# A minibinder for peroxisomal multifunctional enzyme type 2

The target was peroxisomal multifunctional enzyme type 2 from Myrmicinae ants, possibly just one domain of it. The binding site was mostly helical, with hydrophobic side chains among charged ones.

Target sequence: FYFAGAYIDLLDIKIGLPRANPCSGKTNLQSDALFTIIDEQVKRNPDEVKKINAIFLYNITVDGKPAAEWTLDLKKGEVHKGKPKSEKADTTLTIDDKDMVEIALGKLNPQLAFMRGKLKINGNIMLIQKLKNFMDTYKAKL

Starting binder, 85 residues: SRAEKIRSQLLEAMEEAGRRMEKAIKKYGGVSKELIKELKEIGDDLFNILLKILENNGIDTDNKRDDIRDIIILFTIMLMARVLN

Here is the predicted structure of the unmutated complex.
């Protein structure tokens, strides 16, 4: 009913849990776990997703270099690695891996990150505000 | 392995807390002071259980407590959004 494994993955990244195979060679970005969490929320909340009805492309960087691409297809209600498959993204975001996670955890103000050049946005900036309002509604209650 | 044991213990604790949270959300049927109080209590219990698991396995948590709490808060928020919507 809920995907606790992605939250354990995020905890592992933040704390540094022992690994069964420390030489696995898989470099997990912090944002990988975050996008897995977002995918679960998108699949479980179709009515809220339909209200946004847009396609987002996230360009995740590490040390200023491209590291991953994630598509939030909120028209179809899916999240996947890579560029959008059938339609051009309505909004493209470029952000560092750690900054993306800190915004989601509420440690970094997304408006301030945008003004400082940490979050680069190309496209419909009002769609970013819709996503932020959704997350803030529940966070304010806690 | 030791890593798999630690991960399994953490996962079980998260899933149990998630079951308790889901029951509370369904019991109150919406956001209220009573629901928020109960979710905070479950979250505090989870925080202490996660700390105990980590400390029992020799993992230093002293400078990581805020990260653990932030992840629990995110888990709680996402669970409320899922169950209420």
């Amino acid at each position: 009913f809920y995907f606790a494994g992605a939250y354990i993955d995020l905890l592992d990244i933040k704390i540094g849990l022992p690994r069964a195979n420390p030489c696995s060679g898989k470099t997990n970005l912090q944002s990988d776990a975050l996008f897995t969490i977002i995918d679960e929320q998108v699949k479980r909340n179709p009515d809220e997703v339909k209200k946004i009805n847009a396609i987002f492309l996230y360009n995740i960087t590490v040390d200023g270099k491209p590291a991953a691409e994630w598509t939030l297809d909120l028209k179809k209600g899916e999240v996947h690695k890579g560029k959008p498959k059938s339609e051009k993204a309505d909004t493209t975001l470029t952000i560092d891996d750690k900054d993306m996670v800190e915004i989601a955890l509420g440690k970094l103000n997304p408006q301030l990150a945008f003004m400082r050049g940490k979050l680069k946005i190309n496209g419909n900036i009002m769609l970013i505000q819709k996503l932020k309002n959704f997350m803030d509604t529940y966070k304010a209650k806690l | 392995s030791r890593a798999e044991k630690i991960r399994s213990q953490l996962l079980e604790a998260m899933e149990e807390a998630g079951r308790r949270m889901e029951k509370a959300i369904k019991k109150y049927g919406g956001v209220s002071k009573e629901l928020i109080k109960e979710l905070k209590e479950i979250g505090d219990d989870l925080f202490n259980i996660l700390l105990k698991i980590l400390e029992n396995n020799g993992i230093d948590t002293d400078n990581k407590r805020d990260d653990i709490r932030d992840i629990i808060i995110l888990f709680t928020i996402m669970l409320m959004a899922r169950v209420l919507n």

All structures and binding outcomes here were computed, not measured. Each design carried one substitution and was compared with the parent sequence, meaning the best design up to that point.

## Helices 1 and 3 of the binder

The predicted effect of I68Q on binding was severely detrimental. In helix 3, I68 had rested against the target's I15, and with glutamine there the complex could not be modelled with confidence. Placing a polar amide against a hydrophobic surface was probably costly.

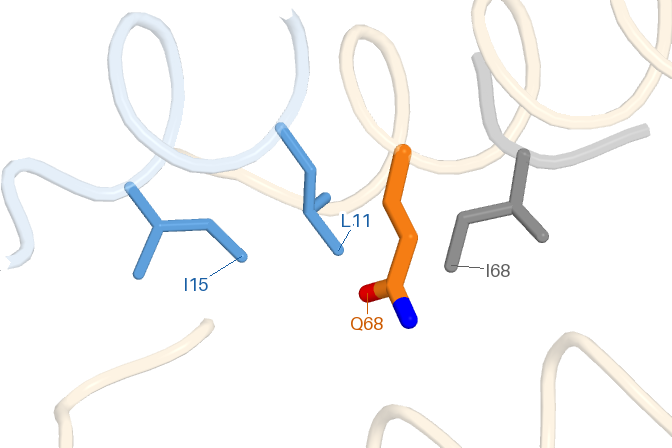
I68Q beside target L11 and I15, with the old side chain gray, the new one orange and target residues blue, as in all the close-ups. Here and below, any dashes link polar atoms that lie close in one sampled model; the text counts only contacts that most of the models share.

It seemed that R7K, in helix 1, left predicted affinity about where it was. Arginine had hydrogen-bonded to the backbone of target G5, leaned on I8 and formed a salt bridge with D9. Lysine gave up the hydrogen bond but kept the rest and added target L17 and a salt bridge with D12, perhaps an even trade. The parent sequence stayed.

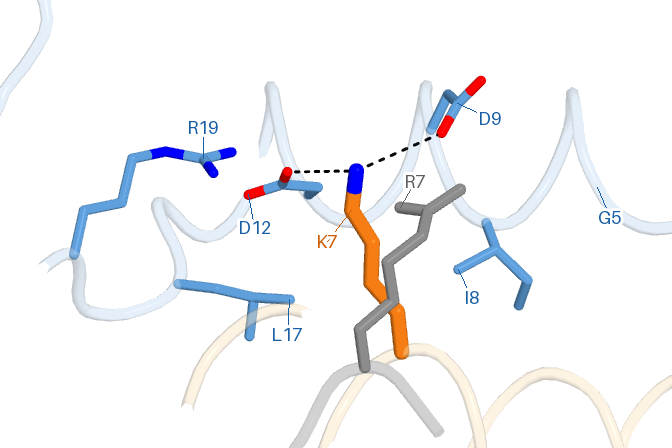
R7K with target G5, I8, D9, D12 and L17.

For R82H, near the end of helix 3, modelled binding held, and the substitution was not kept. Arginine had touched target Y2 and R44 and paired with E40, while bringing its positive charge close to that of R44. Histidine retained only the packing against R44, so relief from repulsion may have offset the lost contacts.

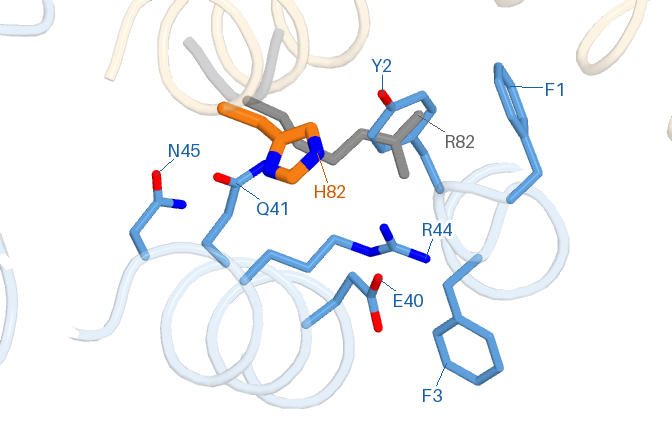
R82H with target Y2, E40 and R44.

I68L had essentially no predicted effect, and isoleucine stayed. Leucine touched target L11 in place of I15. Taken with the glutamine result, this suggested that hydrophobic character mattered more here than exact branching.

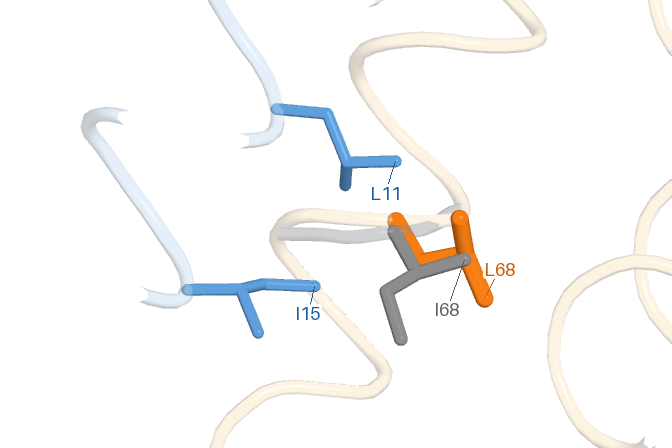
I68L with target L11 and I15.

With L74W, the binder's modelled hold on the target loosened drastically. L74, in the middle of helix 3, had sat against target Y7 and L105, whereas tryptophan yielded no reliable bound arrangement. Its large ring system probably did not fit the available space.

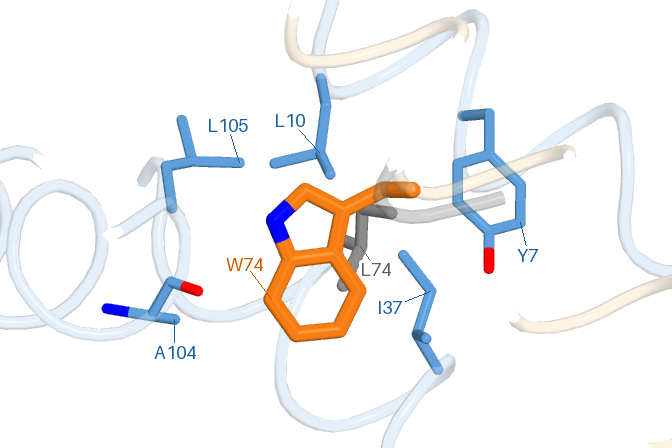
L74W with target Y7, L10, A104 and L105.

## The far end of helix 3 and the neighbouring helices

The predicted effect of A81K was stronger binding. Alanine had reached only target F134. Lysine lay along Q41, T137 and Y138, hydrogen-bonded to the F134 backbone and formed a salt bridge with E48. A long hydrocarbon stem ending in a charged donor appeared to suit this mixed aromatic and polar patch. This design became the parent sequence.

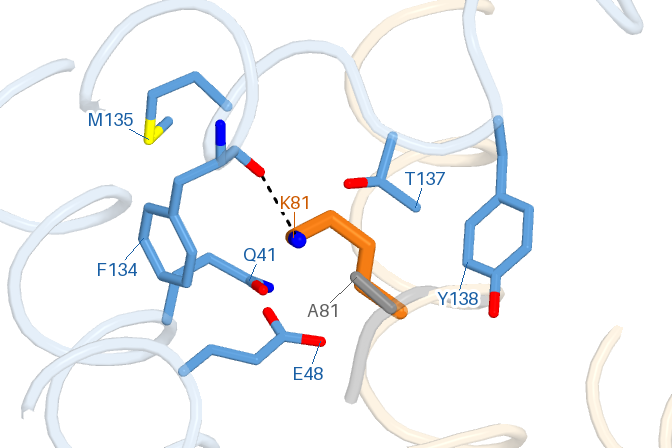
A81K with target Q41, E48, F134, T137 and Y138.

The computed effect of G18E, in helix 1, was neutral. Glycine had made no consistent contact, while glutamate met target F3. Elsewhere, binder M78 gained F3 but lost I37, and binder M14 and L79 lost contacts too. The rearrangement brought no evident net benefit and was not carried forward.

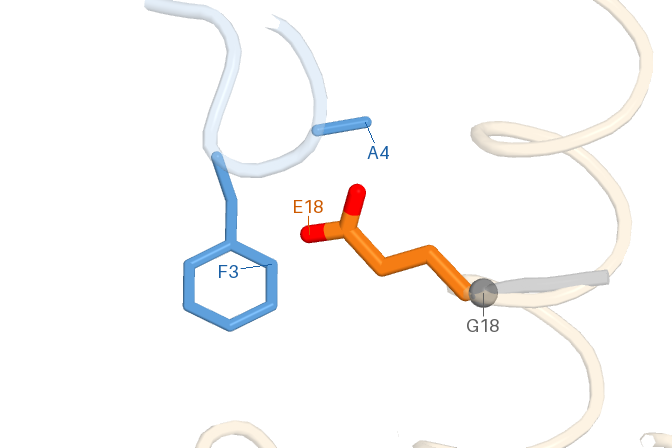
G18E with target F3 and A4.

K81N appeared to leave predicted affinity far lower. Where lysine had spanned the patch around target F134, Y138 and E48, asparagine gave no dependable model of the complex. Short and uncharged, it presumably could reproduce neither the packing nor the polar reach.

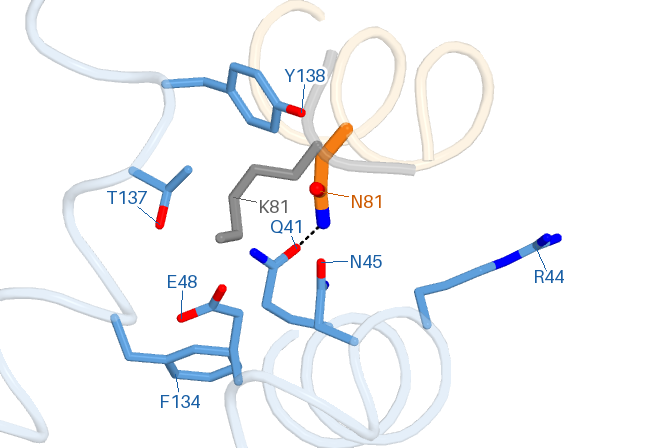
K81N with target Q41, E48, F134, T137 and Y138.

In the case of I36Q, in helix 2, modelled binding worsened sharply. I36 had nestled against K141 and L142 at the target's C-terminus, and the glutamine variant could not be placed confidently. Leucine and the stem of a lysine both offer nonpolar surface, which an amide would probably cover poorly.

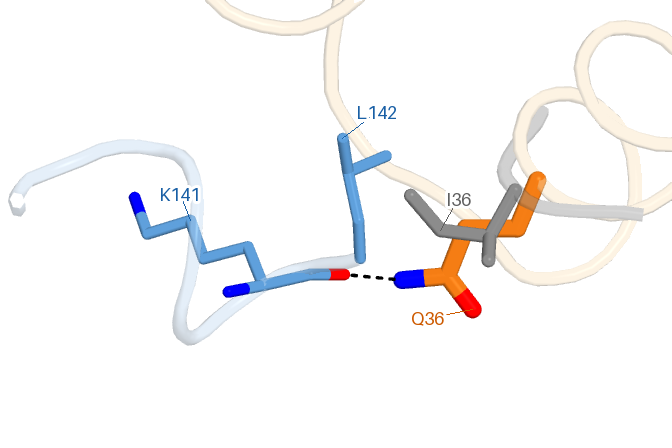
I36Q with target K141 and L142.

I77V came out favorable in the prediction and joined K81 in the parent sequence. In helix 3, isoleucine had touched target K139 and L142. Valine kept only K139, while binder M78 picked up target F3. The slightly smaller side chain may have let the helix settle better, though the contacts did not clearly explain the gain.

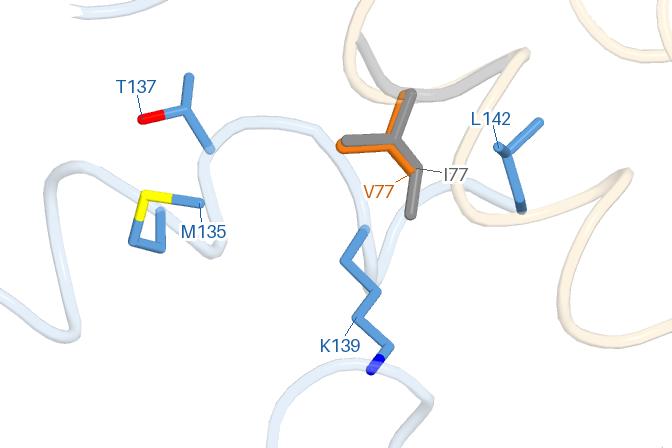
I77V with target K139 and L142.

With K81A, which restored alanine alongside the new V77, the predicted hold loosened. Lysine had by then added a hydrogen bond to target T137 to its interactions with F134 and E48. Alanine kept only the packing on F134, supporting the idea that the longer side chain was still contributing.

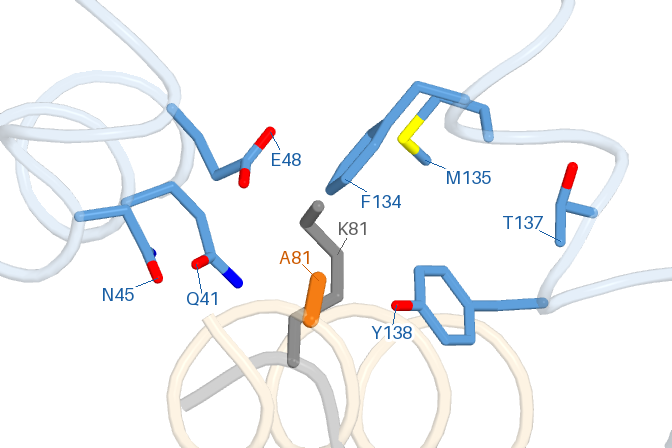
K81A with target Q41, E48, F134, T137 and Y138.

The expected effect of K81M was weaker binding. Methionine lay against target F134, M135 and Y138 but made neither the hydrogen bonds nor the salt bridge. Length and hydrophobic packing were apparently not enough without lysine's amino group, so K81 stayed.

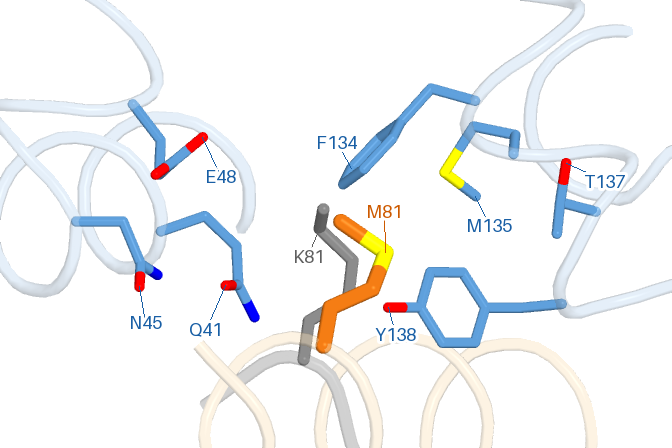
K81M with target E48, F134, M135, T137 and Y138.

## The edges of the interface

The modelled effect of I6V, early in helix 1, was negligible, and it was not adopted. I6 had contacted P18 in a target loop, whereas valine only grazed L17. Binder A3 came against P18, which may have compensated.

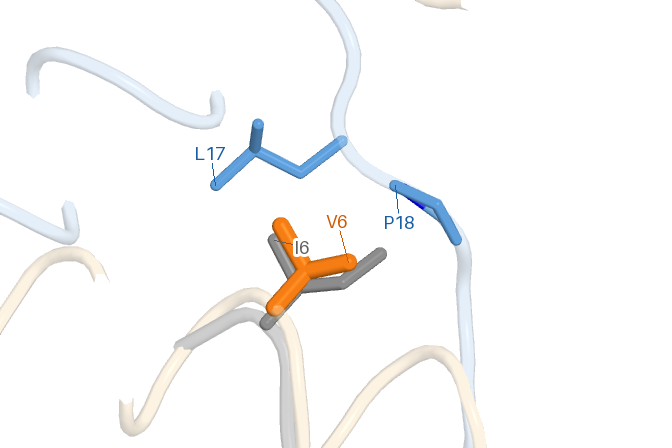
I6V with target L17 and P18.

D67E, near the start of helix 3, seemed to lower predicted affinity and was dropped. Aspartate had touched target K14 and formed a salt bridge with K107. Glutamate kept K14 but lost the bridge, and a few contacts farther along the helix also disappeared. Although the charge was the same, the extra methylene probably misplaced it.

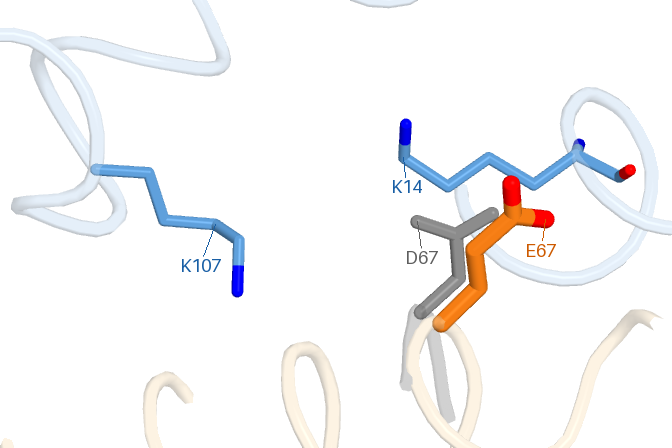
D67E with target K14 and K107.

For R82I, computed binding improved greatly, making this design the parent sequence. In the preceding parent, R82 no longer paired with target E40 and was left with only its unfavorable proximity to R44. Isoleucine removed that repulsion and packed against both E40 and R44, while binder I6, L10 and L54 gained hydrophobic contacts. Histidine's neutral result, albeit in an earlier background, suggested that the nonpolar fit mattered as well as the loss of charge.

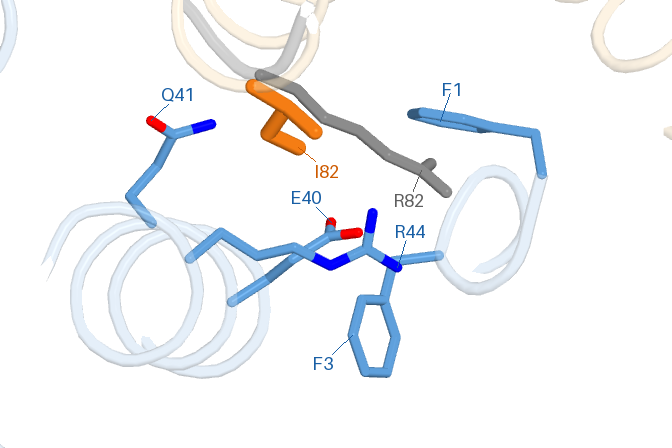
R82I with target E40, Q41 and R44.

K81A, now in the presence of I82, was strongly unfavorable in the prediction. Alanine touched target F134 and made a backbone hydrogen bond to N45, but lost lysine's hydrogen bonds to F134 and T137 and its packing on Q41, M135, T137 and Y138. This parent had no E48 salt bridge, so lysine's value apparently went beyond that ion pair.

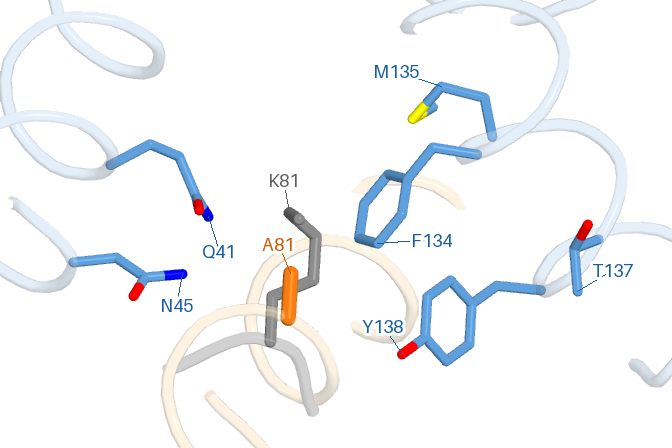
K81A with target Q41, N45, F134, M135, T137 and Y138.

## The whole interface

The best design combined A81K, I77V and R82I. It was predicted to bind far better than the starting binder, with a confidently modelled interface.

Final sequence: SRAEKIRSQLLEAMEEAGRRMEKAIKKYGGVSKELIKELKEIGDDLFNILLKILENNGIDTDNKRDDIRDIIILFTVMLMKIVLN

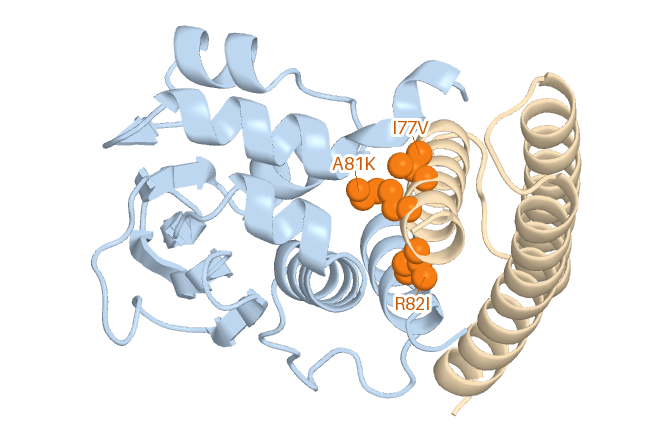
The final complex, with the target pale blue, the binder pale orange and the side chains that differ from the start shown as orange spheres.

The predictions favored a binder that laid helix 3 along the target's hydrophobic surface, supported by helices 1 and 2. They preferred isoleucine or leucine at binder position 68, against target L11 and I15, and leucine at 74, against Y7 and L105. Near the target's C-terminus, they favored isoleucine at 36 and the smaller valine at 77. Binder L10, L11, M14, I71, F75 and M78 also contributed packing but were never varied.

Among polar positions, the predictions favored lysine at 81, able both to pack and to donate hydrogen bonds around target F134 and T137, and aspartate at 67, facing K107. Position 7 accepted either arginine or lysine near target D9, and positions 6 and 18 tolerated the substitutions tried. Position 82 did best with isoleucine.

The predictions argued against glutamine at 36 or 68, tryptophan's bulk at 74, the longer acid at 67, alanine, asparagine or methionine at 81, and an unpaired positive charge beside target R44.